Tuning a nanobody against the HigA antidote protein

The target is a HigA family addiction module antidote protein from Enterobacterales.

Target sequence: MRQFKISHPGEIIARDLEDMGISGRRFALNIGVTPATVSRFLAGKTALTPAMAIRIAAALGSTPEFWLRLQSAYDLRQLENRIDTSQIALYGEQGDMQAVTSEH

Starting nanobody, numbered sequentially along the chain: QLQLVETGGGLVKPGGSLRLSCVVSGFTFNSYFMAWVRQAPGKELEWVSSINPSINLTYYEDSVKGRFTISTDNAKNTLYLQMSSLKPEDTAVYYCARGRVSDNPKTLRFAHWGQGTQVTVSS

The predicted pose of the binder on its target:
């Protein structure tokens, strides 16, 4: 079974920092957050917040929106098989179809 | 060991099409910014296209927009460049490269390159 994995933004940034020779501690000092906060984020333990995205974009470039798109892609991949949508009815032009009753 | 291997180059007439492939090993590229760069004989390196596979975000050099398409097949660890409406000025050695997600998408500063594949567009 093929699987497409999306990396946590923190793990991506950790790899980029390693390639640049920048420690997590120096990164934390530069962006004005605690080393513990950065450590959890870089390990993929905490989600990227908008506040953190603003700080990261200031240090690494790009835009806060770009970094948040990476987080959104990660979150969707983690949840897409955990949330059952088969009983949710679509609204709008197609949403008037009656739900078909399933049998065991 | 990290490797990037380009294939799919060849001789094609103007207006023709080619599909370049870059098979990677030693890493999964879905956590990286991937790029195609080319070098015509006696010319400087030219950035062609880049992709962030995680969010399918693509960038193209102006002269190739609408003619070239960058894509990935993550199950095969393969980066593609579909080239259409080829012109003689597209003649070059094409390289795939791995960049950092934080890099400028149009960067030419890559630490990891393939060996290149020759594309020749000639009548």
């Amino acid at each position: 079974m093929r699987q497409f994995k999306i990396s946590h933004p923190g793990e991506i940034i950790a790899r980029d920092l390693e390639d640049m020779g920048i420690s997590g501690r120096r990164f934390a000092l530069n962006i004005g957050v605690t080393p513990a906060t950065v450590s959890r984020f870089l390990a993929g333990k905490t989600a990227l917040t908008p506040a953190m995205a603003i700080r990261i974009a200031a240090a690494l470039g790009s835009t806060p929106e770009f970094w948040l798109r990476l987080q959104s892609a990660y979150d969707l991949r983690q949840l897409e098989n955990r949330i059952d949508t088969s009983q949710i009815a679509l609204y709008g032009e197609q949403g008037d179809m009656q739900a078909v009753t399933s049998e065991h | 060991q990290l490797q990037l291997v380009e294939t799919g180059g060849g001789l094609v007439k103007p207006g023709g099409s080619l599909r370049l492939s870059c098979v990677v090993s030693g890493f999964t590229f879905n956590s990286y910014f991937m790029a195609w760069v080319r070098q015509a004989p006696g010319k400087e390196l030219e950035w062609v296209s880049s992709i962030n596979p995680s969010i399918n975000l693509t960038y193209y050099e102006d002269s190739v927009k609408g003619r070239f398409t960058i894509s990935t097949d993550n199950a095969k660890n393969t980066l593609y460049l579909q080239m259409s409406s080829l012109k003689p000025e597209d003649t070059a050695v094409y390289y795939c490269a791995r960049g950092r997600v934080s890099d400028n998408p149009k960067t030419l500063r890559f630490a990891h390159w393939g060996q290149g594949t020759q594309v020749t567009v000639s009548s």

All structures and binding effects here are computed, and none of these nanobodies has been made or measured.

1. What does S54Y do in the nanobody's CDR2 loop? Result: It is predicted to impair binding. The original serine only grazes target F4, I6 and A73. With tyrosine, the nanobody cannot be placed reliably on the target, so crowding by the larger ring is only a guess. The starting design remains the parent sequence, the one each new mutant is built on and compared with.

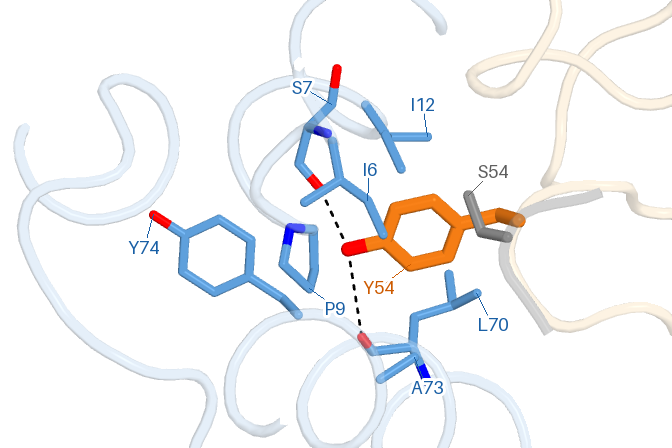
S54Y with target I6, L70, A73 and Y74, showing the old side chain in gray, the new one in orange and target residues in blue. These views use one predicted model apiece and draw its polar contacts as dashes; the discussion ignores those that don't recur across predictions.

2. How does V101P/S102G fare in CDR3? Result: Computed binding goes down. In the parent sequence, both residues hydrogen-bond to target D16 through their backbones, and the serine side chain bonds to it too. The valine also rests against target I12, F66 and W67. Proline lacks a backbone NH and glycine has no hydroxyl, so either could disturb this arrangement, but the mutant's binding geometry is uncertain.

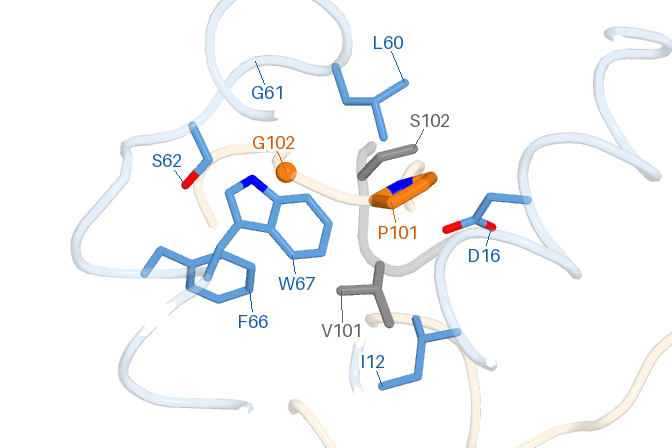
V101P/S102G with target I12, D16, F66 and W67.

3. What about V101P alone? Result: This change is expected to hurt, even with the neighboring serine intact. No dependable complex emerges, but a plausible cause is that proline cannot donate the backbone hydrogen bond that valine gives to target D16.

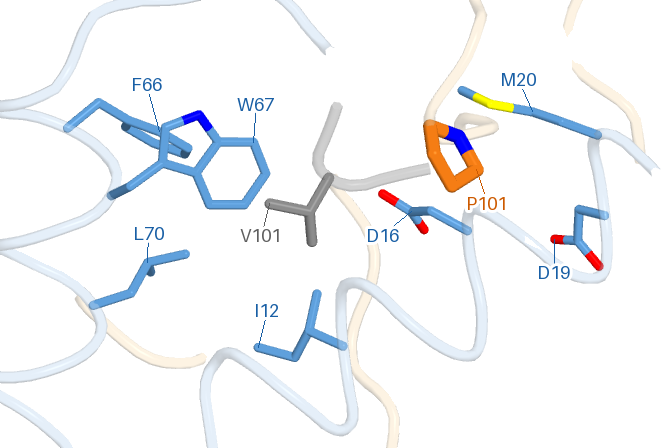
V101P laid onto the parent's pose, with target I12, D16, F66 and W67.

4. What happens with S54W/V101M, spanning CDR2 and CDR3? Result: Predicted binding is about the same, and the parent sequence stays. Tryptophan makes fuller contact than serine, reaching target I6, L70, A73 and Y74, while methionine preserves the valine's contacts. In CDR1, however, binder N30 lets go of target F4 and K5, and binder Y32 leaves target R15. The gains and losses may cancel.

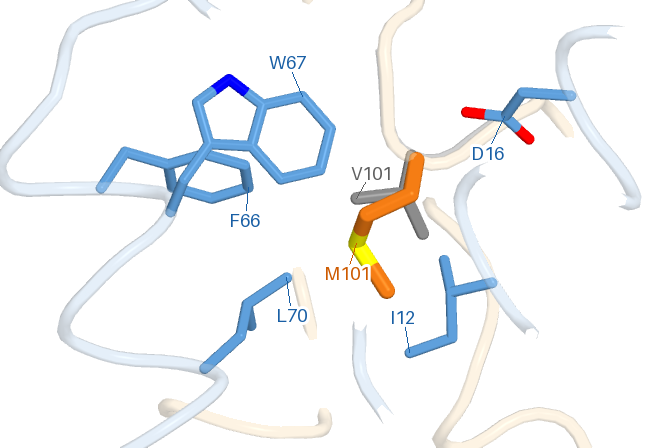
V101M with target I12, D16, F66, W67 and L70.

5. Does it matter which positive residue CDR3 carries, as in R100K? Result: Lysine is predicted to impair binding. The arginine lies along target D16, D19 and M20, whereas the mutant has no clear placement. Since the charge is unchanged, arginine's reach or its broad, flat tip may be what suits this acidic stretch of helix.

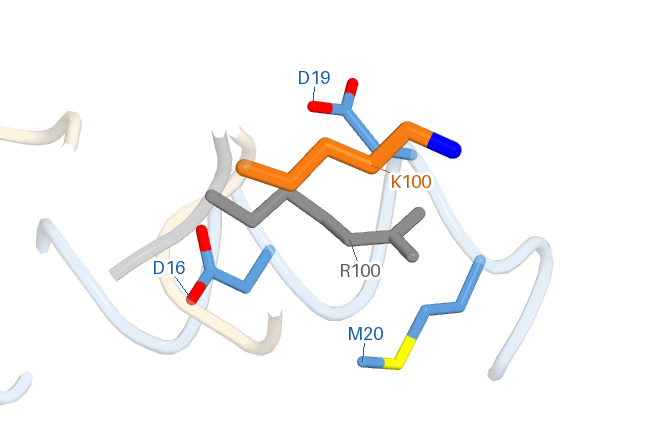
R100K overlaid on the parent's pose, with target D16, D19 and M20.

6. What is the effect of N52F in CDR2? Result: Computed binding goes up sharply. Asparagine hardly reaches target F66 and L70, but phenylalanine sits against both, probably covering this greasy patch better than a small polar amide can. Elsewhere, binder S31 and F33 gain contact with target I12 and F66 respectively, while binder V101 loses target I12 and binder S102 loses target W67. N52F joins the parent sequence.

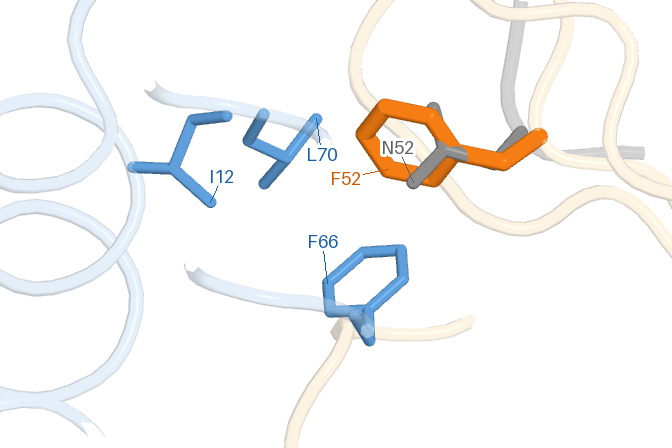
N52F with target I12, F66 and L70.

7. How does I55Q/S102Y, in CDR2 and CDR3, compare? Result: The pair is expected to hurt badly. In the parent sequence, the isoleucine touches target L70, and the serine hydrogen-bonds to target D16 and contacts L60. Glutamine may be too polar for the first site or tyrosine too large for the second. Without a trustworthy structure or either single change, the blame cannot be assigned.

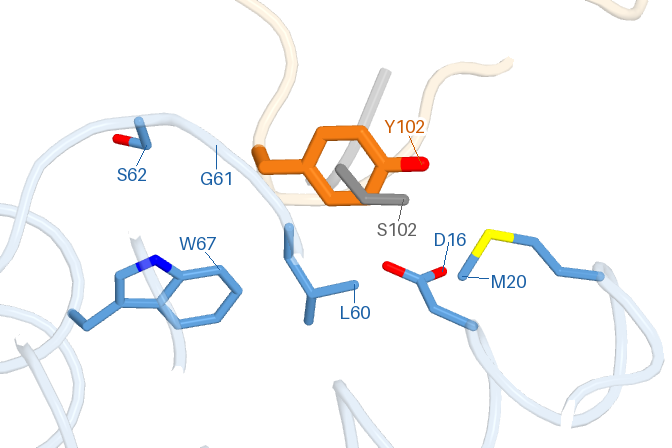
S102Y with target D16, M20, L60 and W67.

8. What if that CDR2 position becomes aromatic, with I55Y? Result: Computed binding falls steeply. Isoleucine offers target L70 a compact, branched hydrocarbon surface. A long ring with a polar tip may fit there poorly, though the modelled complex is too uncertain to show it.

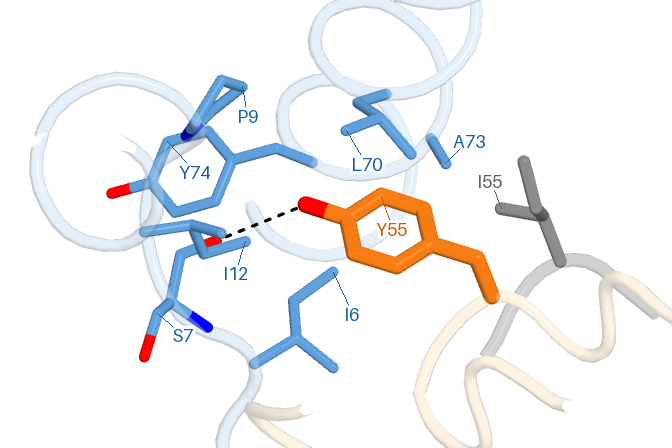
I55Y with target I6, L70, A73 and Y74.

9. What comes of removing a CDR2 side chain with S54G? Result: The change is predicted to impair binding. Serine brushes target F4, K5, I6 and L70, while glycine keeps only a faint touch on I6. Binder V101 regains target I12. The serine's light contacts may add up, or glycine may make the loop too flexible.

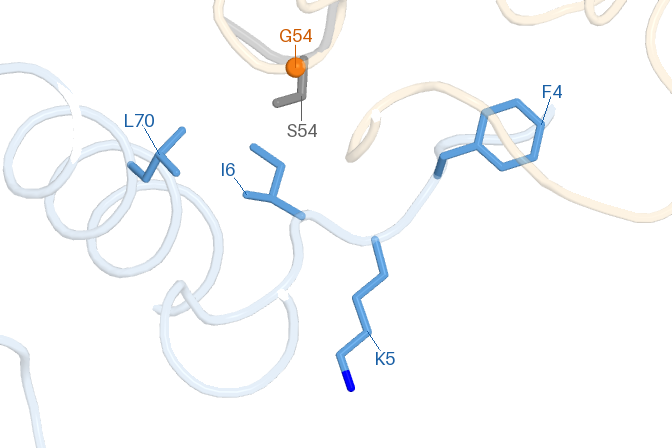
S54G with target F4, K5, I6 and L70.

10. How does S31R/S54P play out across CDR1 and CDR2? Result: Computed binding goes down a long way. Binder S31 hydrogen-bonds to target S7 and, through its backbone, to R15, and also touches I12. Arginine instead lies against target R15, bringing its positive charge near both R15 and K5. Proline meets target F4, but binder N30 and Y32 lose their contacts. Charge repulsion is a reasonable suspect, although proline could also reshape CDR2.

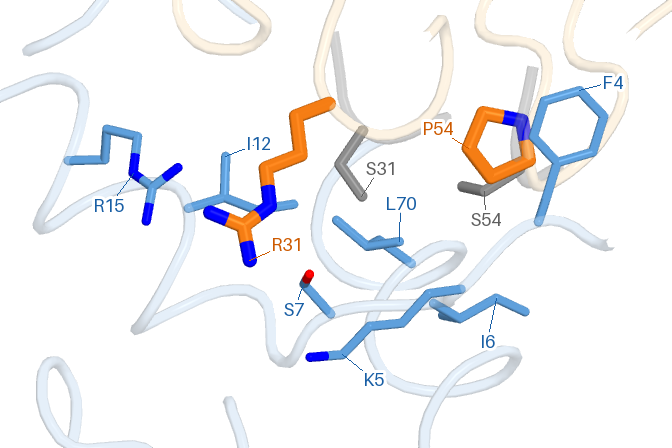
S31R/S54P with target F4, K5, S7, I12 and R15.

11. What does a charge in CDR3 do, with V101K? Result: It is expected to hurt severely. Valine nestles against target F66 and W67 and bonds through its backbone to D16, while lysine holds no stable contact. Binder F52 also loses target L70 and binder R100 loses target D16, though binder I55 and L57 pick up contacts. The aromatic patch probably cannot accommodate a buried charge.

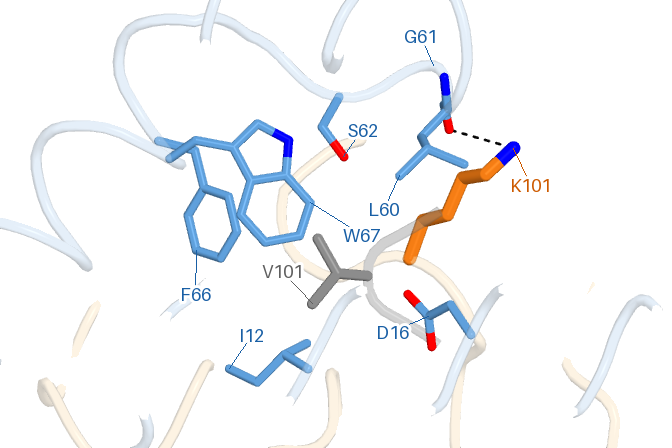
V101K with target I12, D16, F66 and W67.

12. How does a smaller branched residue do in CDR2, with I55T? Result: Threonine is predicted to impair binding greatly. It still touches target L70, as isoleucine does, and binder L57 and V101 even gain target R69 and I12 respectively. The contacts do not explain the drop, though a need for a fully nonpolar side chain would fit the glutamine and tyrosine mutants too.

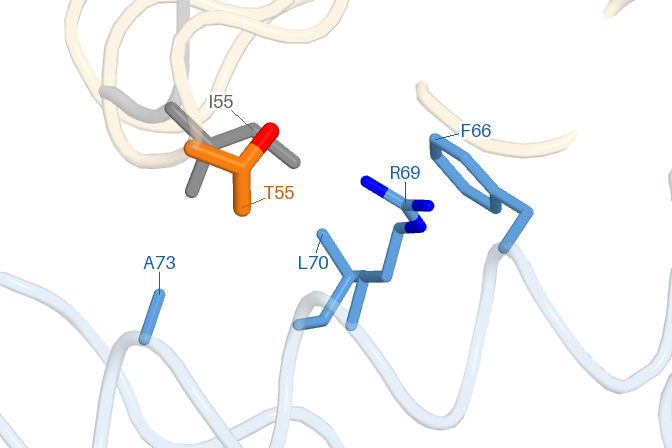
I55T with target F66, R69, L70 and A73.

13. What follows from Y32V/S102H, in CDR1 and CDR3? Result: Computed binding drops substantially. Tyrosine leans on target R15, which the shorter valine scarcely reaches, and binder N30 slips off target F4. Histidine keeps a hydrogen bond to target D16 and contact with L60, but lacks the serine's backbone bond. Either change could be responsible.

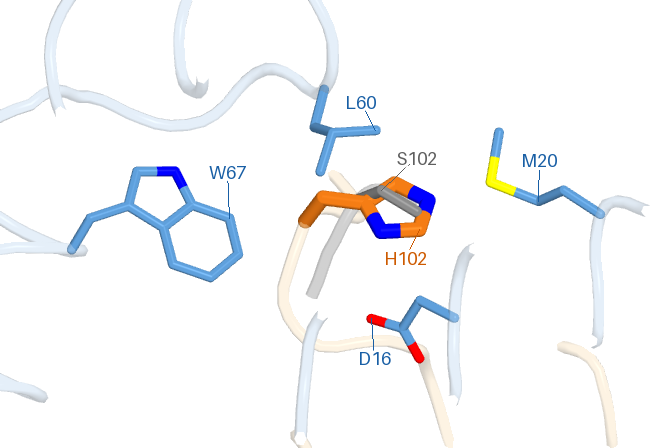
S102H with target D16, M20, L60 and W67.

14. What about F29E/V101Q in the same two loops? Result: Together they are expected to hurt a great deal. Glutamate trades the phenylalanine's contact with target F4 for a salt bridge to R15, while binder N30 and S31 lose their hydrogen bonds. Glutamine keeps the backbone bond to target D16 but touches I12 in place of F66 and W67. The new interactions, including a bond from binder N104 to target G61, apparently cannot repay those losses.

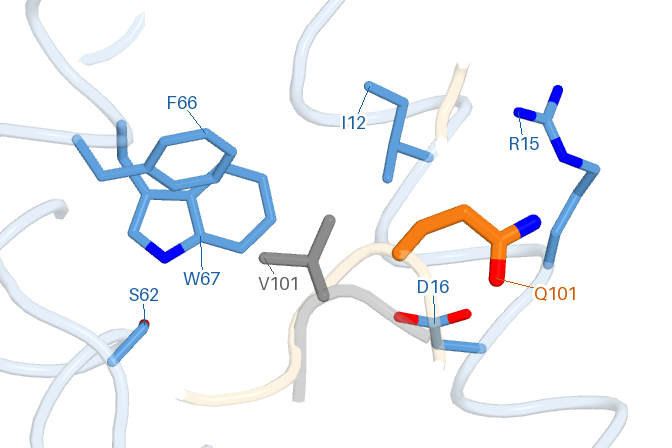
V101Q with target I12, D16, F66 and W67.

15. How does CDR2 respond to F52K/S54R? Result: This mutant is predicted to impair binding heavily, and its position on the target is unresolved. It removes the ring that covers target F66 and L70 and replaces a small serine near target K5. Positive charges seem ill suited to both spots, though their effects cannot be separated.

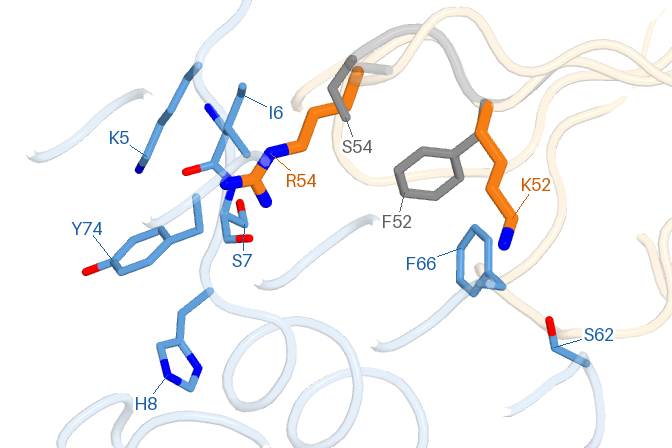
F52K/S54R laid onto the parent's pose, with target K5, I6, S7 and F66.

16. What does Y32Q do in CDR1? Result: Computed binding goes down markedly. Like valine earlier, glutamine makes only glancing contact with target R15, and the positive binder R98 now sits near that arginine. The tyrosine ring probably gives target R15 a flat surface to lie on, and may keep the like charges apart.

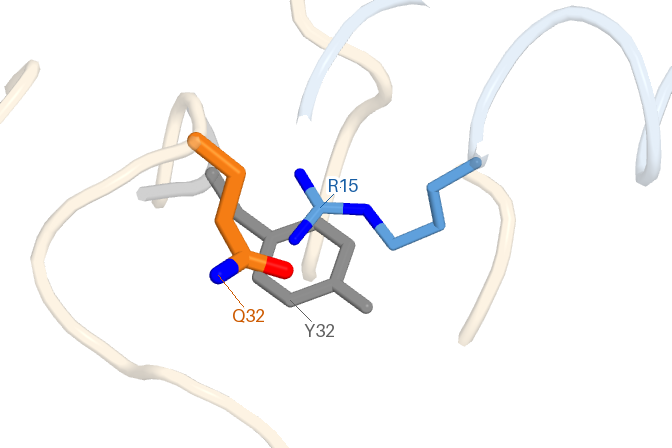
Y32Q with target R15.

17. What happens in CDR3 with V101A/S102M? Result: The pair is predicted to improve binding greatly. Alanine retains the valine's contacts with target F66 and W67, and both backbone bonds to target D16 survive. Methionine gives up the serine's side-chain hydrogen bond but stretches across target D16, M20 and L60. Binder S31 loses its bond to target S7. The added nonpolar contact may drive the gain, but neither change is tried alone. Both enter the parent sequence.

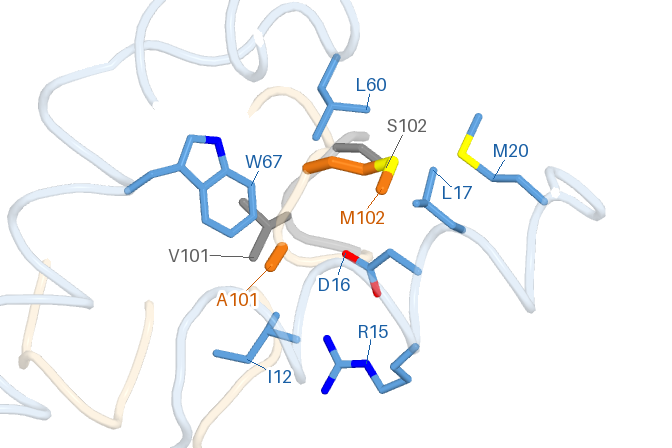
V101A/S102M with target I12, D16, M20, L60 and W67.

18. What is the effect of trimming the adjacent CDR3 residue with R100A? Result: It is expected to hurt, and the parent sequence keeps its arginine. That side chain runs along target D16, D19 and M20 and forms a salt bridge with D19, whereas alanine only skims D16. Losing both the surface contact and the charge pair likely accounts for the decline.

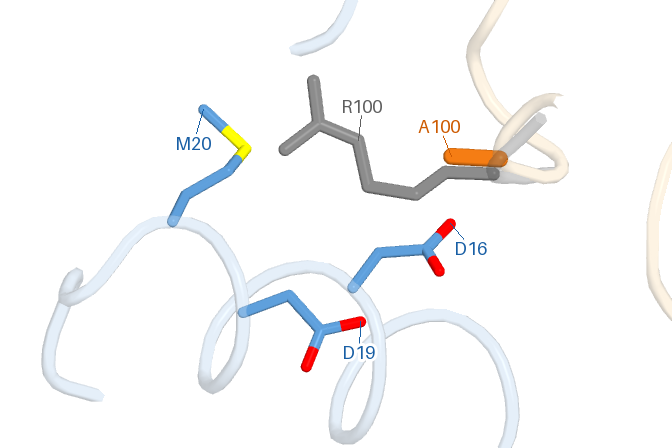
R100A with target D16, D19 and M20.

The best design overall is N52F/V101A/S102M, with a confidently modelled interface and far better predicted binding than the starting nanobody.

Final sequence: QLQLVETGGGLVKPGGSLRLSCVVSGFTFNSYFMAWVRQAPGKELEWVSSIFPSINLTYYEDSVKGRFTISTDNAKNTLYLQMSSLKPEDTAVYYCARGRAMDNPKTLRFAHWGQGTQVTVSS

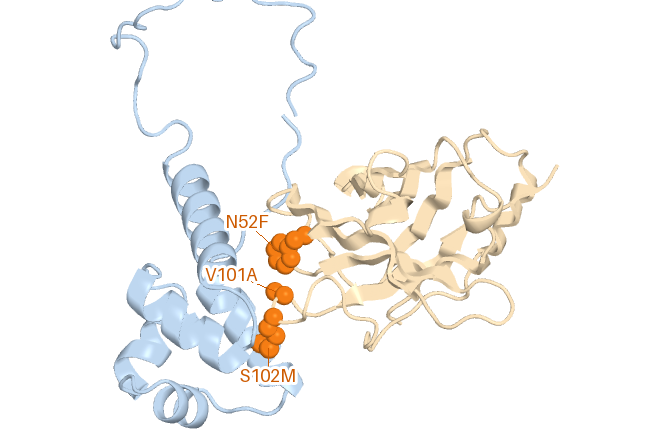
The whole final complex, with the target in pale blue, the binder in pale orange and the side chains changed by N52F/V101A/S102M as orange spheres.

The predictions favor a binder that covers the target's hydrophobic patch at F66, W67 and L70 with nonpolar side chains. On the binder, that means phenylalanine at 52 and isoleucine at 55, supported by F33 and L57. In CDR3, the favored combination is a small nonpolar residue at 101 and methionine at 102, which reaches target M20 and L60. Both backbones should stay free to hydrogen-bond to target D16.

Around that core, the predictions favor arginine at binder position 100 to pair with target D19, tyrosine at 32 against target R15, and an undisturbed N30 and S31 beside target F4, K5 and R15. Nothing tried at binder position 54 beats serine. They disfavor proline or lysine at 101, polar groups at 55 and, less certainly, added positive charge near target K5 and R15. A new contact appears to be worth little if it costs the binder its existing hold through CDR1.